# Side-chain replacements in a nanobody against YigI

The target is YigI, a bacterial medium/long-chain acyl-CoA thioesterase: MQTENPDFRRKVQEIFDRAAFIEDVGISVSGIGVGWCETTLAVMPKHLQQNDYVHAGVLATMADHTAGGAAASVVKEDQVVLSVEFKINLLRPAIGELLRCKANLLKAGRTLIVAESEVFARAGAQEKLVAKATVTLAVVNR

The starting binder is a 113-residue nanobody: EVQLVESGGGVVQPGGSLRLSCVASRIDYKLYIMAWYRQTPGNQRDWLATIINSDDASYADSVKGRFTVSRDNAKNTVYLQMNSLRPEDTALYYCRDPLNNYWGQGTLVTVSS

Folding the sequences together gives this model.
């Protein structure tokens, strides 16, 4: 996998830093590479649904934005990526104090990028796959 | 500030049972998620179990089927029921609120003949 932007790490970091919603939710970048991105979230009470599982909306937000980070790593400096659609499968109830998401590109086309995000929840020493998403992103010129 | 206080440790024979308790020092402190850990000398604390408000729980493989975590929200208390105890279960046992990273001071469990 090759990148069109030698400064891709700064570009990816910026799509997290400039997203007020992502900052409010508390998703942080933990790794950036060409065609991949990894994020973490320290779970807080505001992330919990009525039975104290991590809310599905949090998992979906994390999967989508992390996929955006992976896609941004391979586009040109003056291009942006926008989510077109995604499907998420909620595989297991999310229990734990930490979420980790890893996104990888499946295909980096000129106008469309397809990514896959996997979300894990960690309770103590045990980490489990709780959600998996496929994300289609459009490459848009500014 | 919040303190978590463990109790119920003691000496028990192999095959025996003990029930540990963990209570928060402030009555207005909500325990959304609680975890149990144990530590032997010279080692890191080992995670044992985590419980959430709906009584759903996760367990480490080493204790699954022998240990049960439960909670009593009216008493702001979390329990660890330990059955079929073995000498290797001898350790200092801690409760933890992992969302706020608060630890108890520990209660000693000794399993010996």
């Amino acid at each position: 996998m090759q990148t069109e932007n030698p400064d891709f790490r700064r570009k990816v970091q910026e799509i997290f830093d400039r997203a007020a919603f992502i900052e409010d939710v508390g998703i942080s970048v933990s790794g950036i590479g060409v065609g991949w991105c990894e994020t973490t979230l320290a779970v807080m009470p505001k992330h919990l649904q009525q039975n104290d599982y991590v809310h599905a909306g949090v998992l979906a937000t994390m999967a989508d934005h992390t996929a955006g980070g992976a896609a941004a790593s391979v586009v040109k400096e003056d291009q942006v990526v926008l989510s077109v659609e995604f499907k998420i499968n909620l595989l297991r109830p999310a229990i734990g104090e930490l979420l980790r998401c890893k996104a990888n590109l499946l295909k980096a086309g000129r106008t469309l990028i397809v990514a896959e995000s996997e979300v894990f929840a960690r309770a103590g020493a045990q980490e489990k796959l709780v959600a998996k998403a496929t994300v289609t992103l459009a490459v848009v010129n500014r | 500030e919040v303190q978590l206080v463990e109790s119920g440790g003691g000496v028990v024979q192999p095959g025996g049972s003990l029930r540990l308790s963990c209570v928060a020092s402030r009555i207005d402190y909500k325990l959304y998620i609680m975890a149990w850990y144990r530590q032997t000398p010279g080692n890191q604390r080992d995670w044992l179990a985590t419980i959430i408000n709906s009584d759903d729980a996760s367990y480490a493989d080493s204790v699954k089927g022998r240990f049960t975590v439960s909670r009593d929200n009216a008493k702001n208390t979390v329990y660890l029921q330990m059955n079929s105890l073995r000498p290797e279960d001898t350790a200092l046992y801690y409760c933890r609120d992992p969302l706020n990273n608060y630890w108890g001071q520990g209660t000693l469990v000794t399993v010996s003949s």

Numbering runs sequentially along each chain, without an antibody scheme. The structures here are computed rather than measured, so every effect on binding is a prediction.

The site consists mostly of loops. The binder's CDR1 loop meets target P45, L48 and G96, while CDR3 meets target V43 and E97. CDR2 reaches target N51, D52, Y53, I95, A123 and Q126, and binder framework residue W47 lies along target A123 to Q126.

## Step 1: I33L

The predicted effect of I33L is stronger binding. Both side chains rest against target G96, so the contacts do not explain the gain, though leucine's different branching may fit this glycine better. L33 is carried forward.

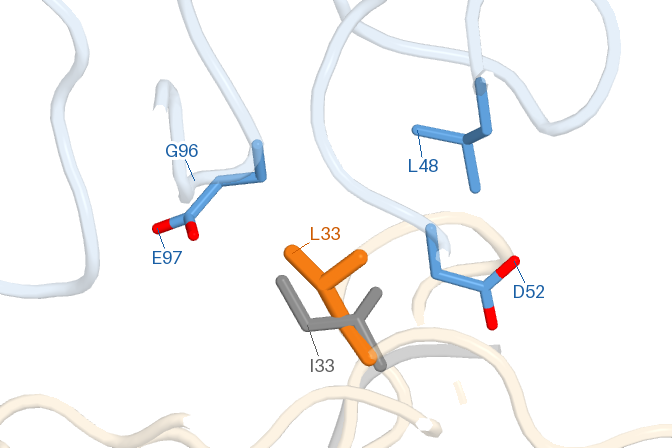
I33L, with the old side chain gray, the new one orange, and target L48, D52, G96 and E97 blue. Dashes in these pictures mark polar contacts in a single prediction; the discussion ignores those that don't recur across predictions.

## Step 2: Y32H, L33I, N100R

The model says Y32H, L33I and N100R leave the interface about as strong as before. Binder H32 keeps tyrosine's contacts with target P45 and L48 and adds a hydrogen bond to target D52. Binder I33 still meets target G96, and R100 only grazes target P45. The new bond may offset the return to isoleucine. None is kept.

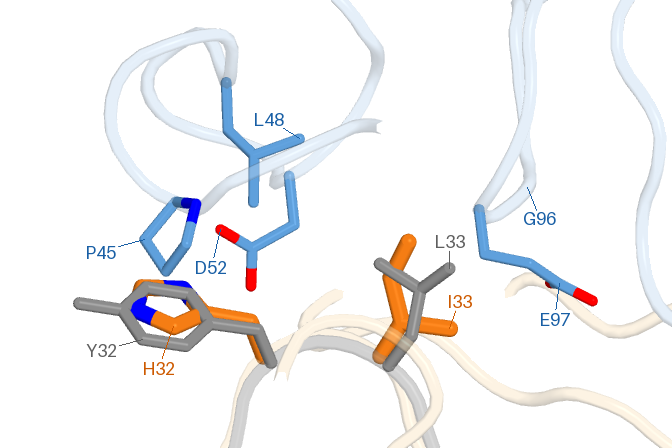
Y32H and L33I beside target P45, L48, D52 and G96.

## Step 3: L33F

Predicted binding after L33F is worse than that of the best design so far. The ring reaches target E97 as well as G96, but binder I52 loses target D52, and binder D56 no longer nestles against target Y53. The extra bulk may displace CDR2. L33 stays.

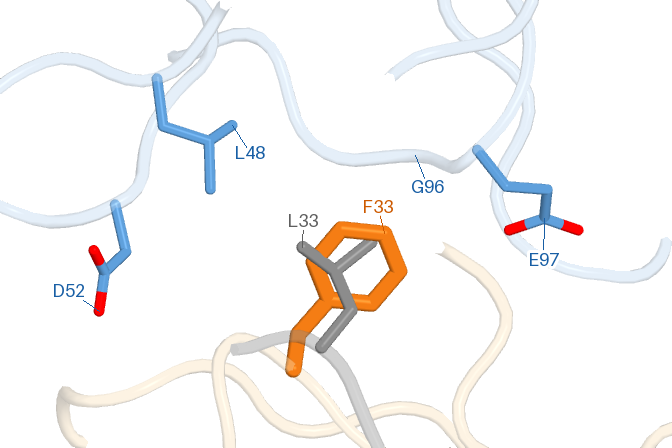
L33F beside target L48, D52, G96 and E97.

## Step 4: T50D, I52P, P98L

The expected effect of T50D, I52P and P98L is much weaker binding. The variant cannot be placed reliably. Previously, binder T50 met target A123, I52 met target D52, Y53 and I95, and P98 met target E97. A buried charge or a distorted CDR2 could be responsible, but the replacements are not separated. All are dropped.

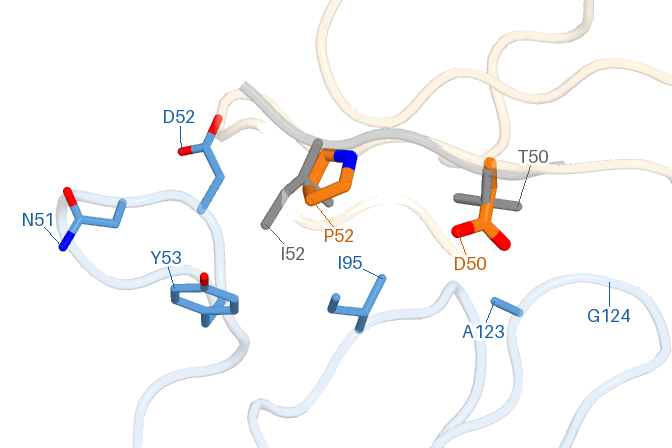
I52P and T50D laid onto the earlier pose, near target D52, Y53, I95 and A123.

## Step 5: N53S, D55G

The model says N53S and D55G strengthen the interface. Binder N53 simply touched target D52, whereas the smaller S53 also hydrogen-bonds to it, a natural pairing of hydroxyl and carboxylate. Binder I52 loses its contact with that aspartate. Binder position 55 has no lasting contact either way, though glycine could help the loop turn. Both are carried forward.

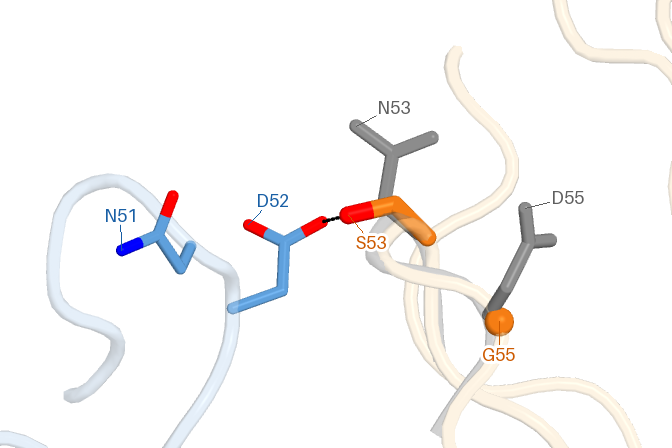
N53S and D55G beside target N51 and D52.

## Step 6: D56K

Computed binding after D56K is far worse than that of the best design so far. Binder D56 hydrogen-bonded to target Y53, while lysine only leans on target I95. A new contact between binder Y32 and target D52 does not compensate. The tyrosine hydroxyl probably favors an acceptor, which lysine's side chain cannot supply. D56 stays.

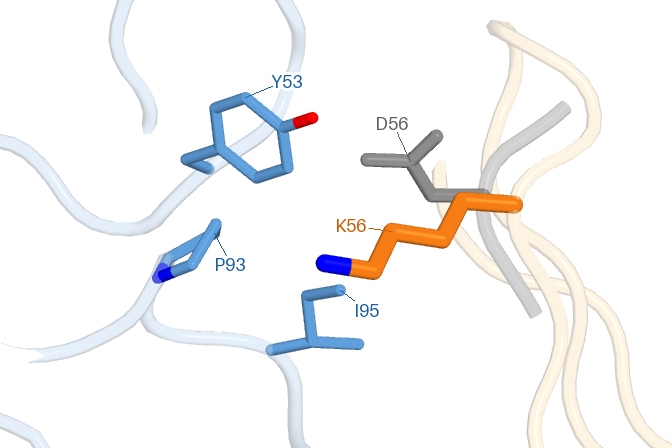
D56K beside target Y53, P93 and I95.

## Step 7: I52T, P98T, L99R

With I52T, P98T and L99R, binding is predicted to get much weaker, and no dependable complex emerges. Binder I52 covered target Y53 and I95, P98 met target E97, and L99 covered target V43, P45 and E97. More polar side chains plausibly suit these largely nonpolar surfaces poorly. None is kept.

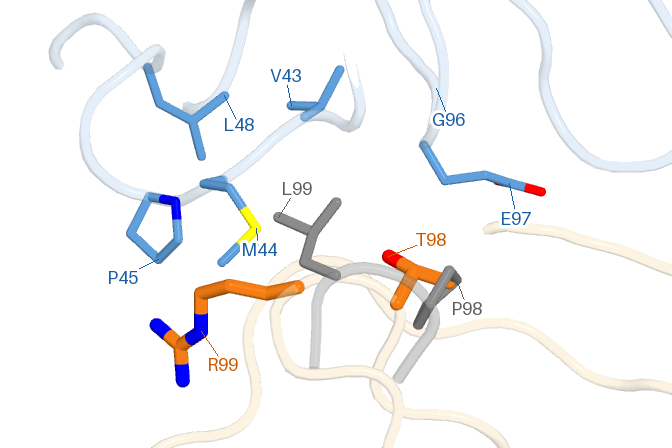
L99R and P98T near target V43, P45 and E97.

## Step 8: Y59F, L99T

The model says Y59F and L99T greatly weaken the interface. Binder F59 retains the backbone hydrogen bond to target Q126. Binder T99 touches target M44 and P45 but gives up V43 and E97, and a salt bridge from binder K30 to target D52 disappears. Shortening residue 99 seems the likelier cause. Both are discarded.

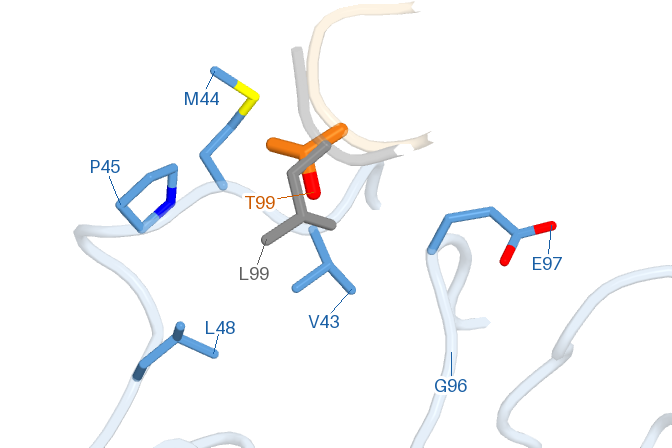
L99T beside target V43, M44, P45 and E97.

## Step 9: L33R, S58E, P98T

Modelled binding after L33R, S58E and P98T is worse than that of the best design so far, and the binder sits differently. Its R33 hydrogen-bonds to the target G96 backbone and touches target V43 and L48. Binder residue 58 moves from the edge of target Q126 and K128 to M44, and residue 98 loses target E97. The new contacts apparently do not repay the shift. None is kept.

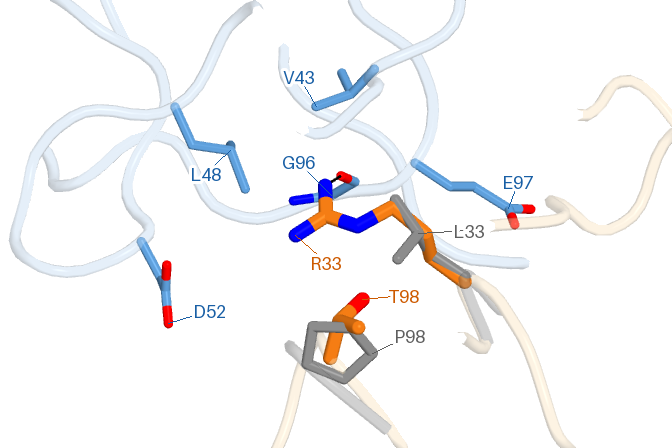
L33R and P98T, with the old binder laid onto the new pose, near target V43, L48, G96 and E97.

## Step 10: L33P, D56I

The predicted effect of L33P and D56I is much weaker binding, with no trustworthy placement. Isoleucine cannot reproduce the hydrogen bond from binder D56 to target Y53, and proline may distort CDR1 where it met target G96. Both are dropped.

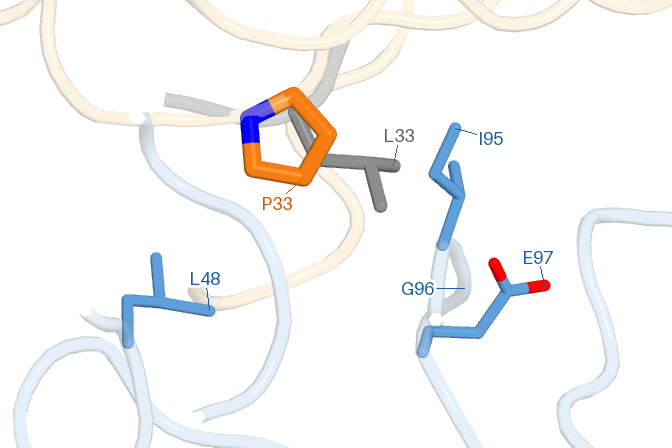
L33P laid onto the earlier pose, near target L48, I95, G96 and E97.

## Step 11: Y32H, S54A, S58V

The model says Y32H, S54A and S58V strengthen the interface. Binder H32 again hydrogen-bonds to target D52. Where the serines only brushed the surface, A54 now rests on target N51 and V58 makes a hydrophobic contact with target I95.

Nearby, binder S53 gains a hydrogen bond to the target N51 backbone, I52 regains target D52, and D56 touches target I95, although the binder's K30 salt bridge is lost. CDR2 appears to seat more closely. All three are carried forward and share the credit.

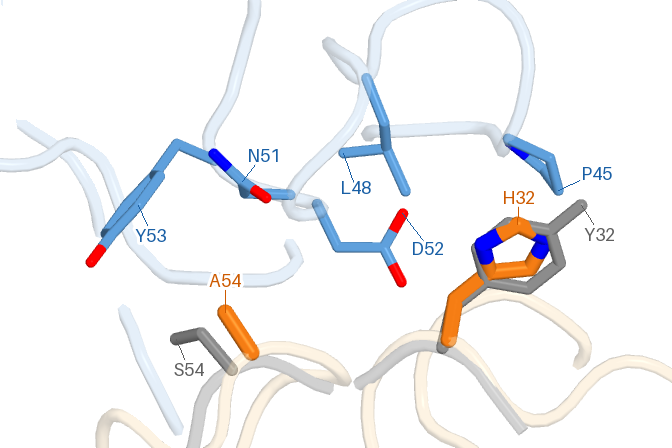
Y32H and S54A beside target P45, L48, N51 and D52.

## Step 12: H32L, V58W, L99M

Predicted binding after H32L, V58W and L99M falls far below that of the best design so far. Binder W58 spreads over target I95, A123, Q126 and K128, and M99 trades target E97 for M44 and L48. However, binder L32 loses target L48 and D52, and binder S53 and A54 release target N51. Broader coverage seems a poor substitute for these hydrogen bonds. None is kept.

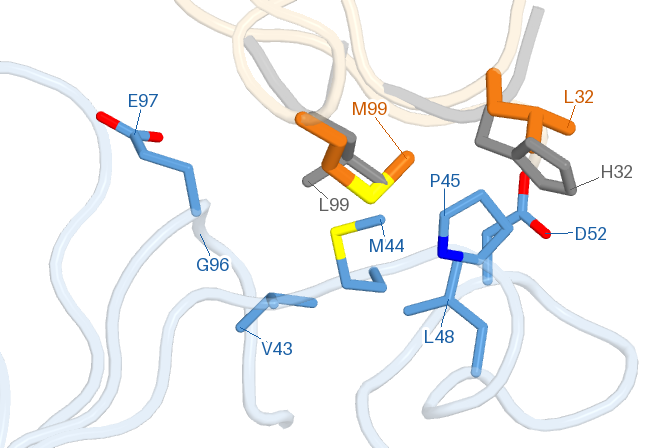
L99M and H32L beside target V43, M44, P45, L48 and D52.

## Step 13: I52N, L99Y

The expected effect of I52N and L99Y is much weaker binding. With no reliable complex to inspect, the cause is uncertain. Asparagine may cover target Y53 and I95 less well than isoleucine, and tyrosine may crowd target V43 and P45. Both are discarded.

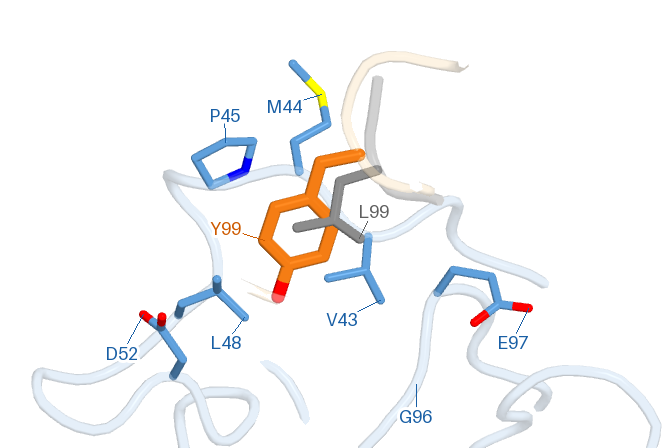
L99Y laid onto the earlier pose, near target V43, P45 and E97.

## Step 14: K30Q

The model says K30Q leaves the interface essentially intact. Binder K30 by now only skims target D52, and glutamine makes no persistent contact, so there is apparently little to lose. K30 stays.

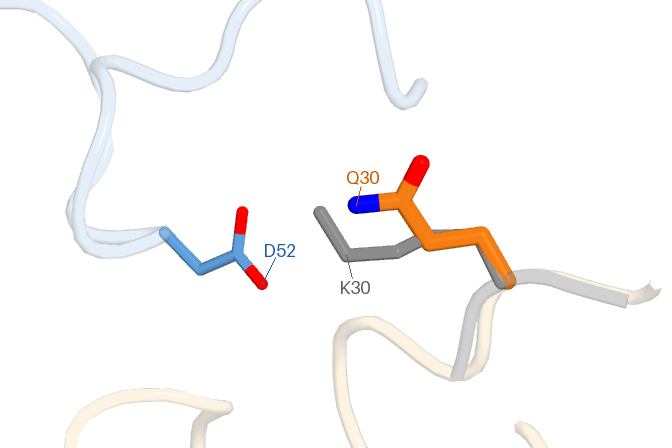
K30Q near target D52.

## Step 15: H32Y, L33F, S53N

Computed binding after H32Y, L33F and S53N is worse than that of the best design so far. Binder F33 adds contact with target L48 and I95, but binder residues 32 and 53 lose their hydrogen bonds to target D52, and 53 also loses the target N51 backbone. These losses may outweigh the added surface. None is kept.

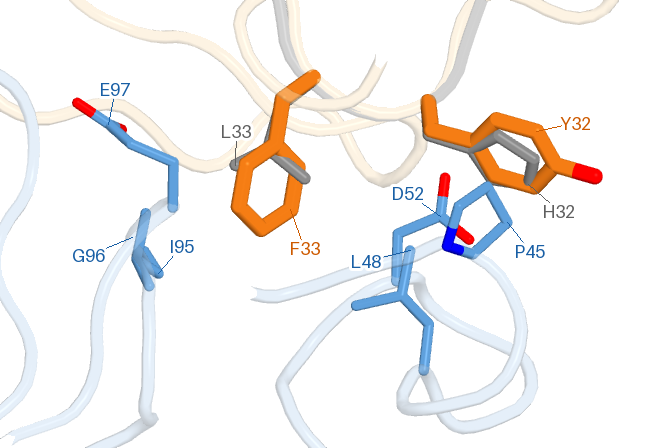
L33F and H32Y beside target P45, L48, D52, I95 and G96.

## Step 16: H32Y, S53Y

The predicted effect of H32Y and S53Y is weaker binding. Binder Y32 still covers target P45 and L48, and binder Y53 touches target D52, but the hydrogen bonds to target D52 and N51 are gone. The long rings probably hold their hydroxyls out of position. Both are dropped.

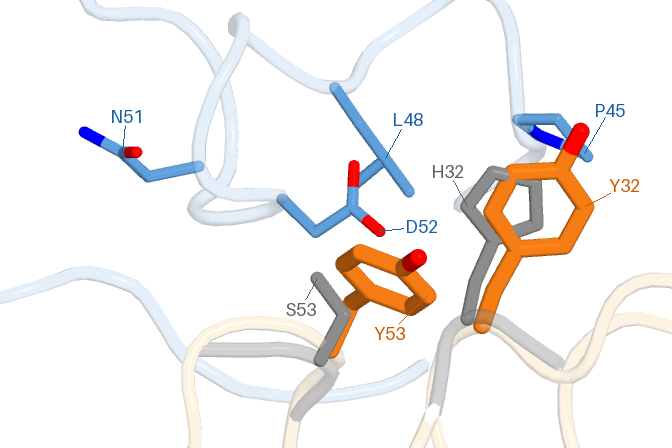
H32Y and S53Y beside target P45, L48, N51 and D52.

## Step 17: L33T, I52L

The model says L33T and I52L sharply weaken the interface. Binder T33 loses target G96, and L52 keeps target Y53 and I95 but not D52. Binder H32 loses target P45, L48 and its hydrogen bond to D52, although binder S53 gains a backbone bond to that aspartate. The original pair may help position CDR1, and both stay.

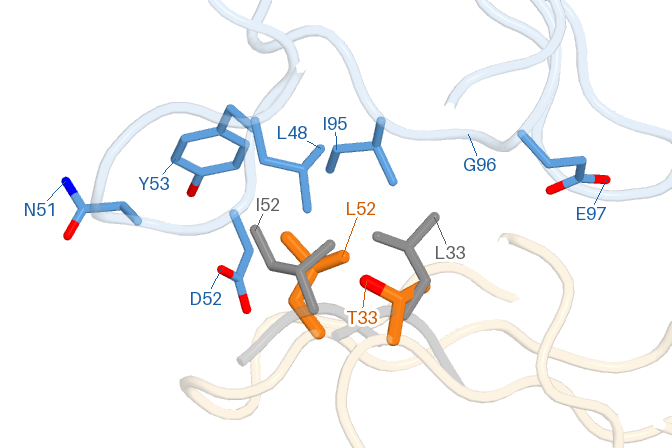
I52L and L33T beside target L48, D52, Y53, I95 and G96.

## The final design

The best design overall comes from step 11 and is predicted to bind far better than the start, with a confidently modelled interface. It carries Y32H, I33L, N53S, S54A, D55G and S58V.

Final sequence: EVQLVESGGGVVQPGGSLRLSCVASRIDYKLHLMAWYRQTPGNQRDWLATIISAGDAVYADSVKGRFTVSRDNAKNTVYLQMNSLRPEDTALYYCRDPLNNYWGQGTLVTVSS

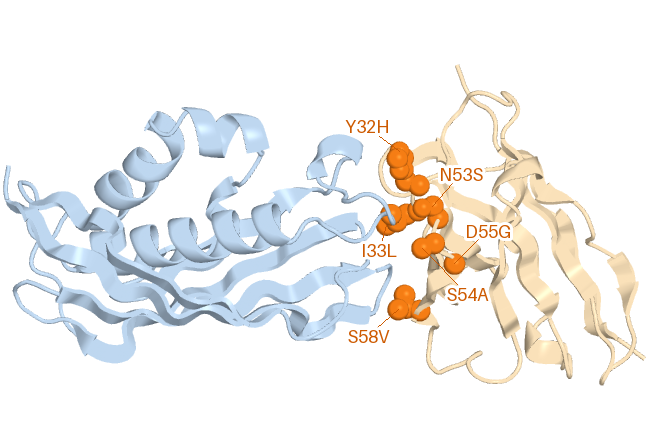
The final complex, with the target pale blue, the binder pale orange and side chains that differ from the start as orange spheres.

## What YigI wants from a binder

The predictions favor compact hydrogen-bonding partners for the target's N51 to Y53 loop: binder H32 and S53 for target D52, S53 for the target N51 backbone, and D56 for target Y53. Of these, only D56 is tested alone.

Around them, the predictions favor moderately sized aliphatic side chains: binder L33 on target G96, I52 and V58 on target I95, and L99 on target V43 and P45. Binder A54 and P98 add contact with target N51 and E97, respectively. Binder W47, T50 and the Y59 backbone meet target A123 to Q126, though their individual contributions are untested.

The changes to avoid are lysine at binder position 56 and phenylalanine at 33. Combined replacements also argue against proline at 33 or 52, polar residues at 52 or 99, and larger residues at 53. In these models, touching more of the target does not help when the fit around its N51 to Y53 loop suffers.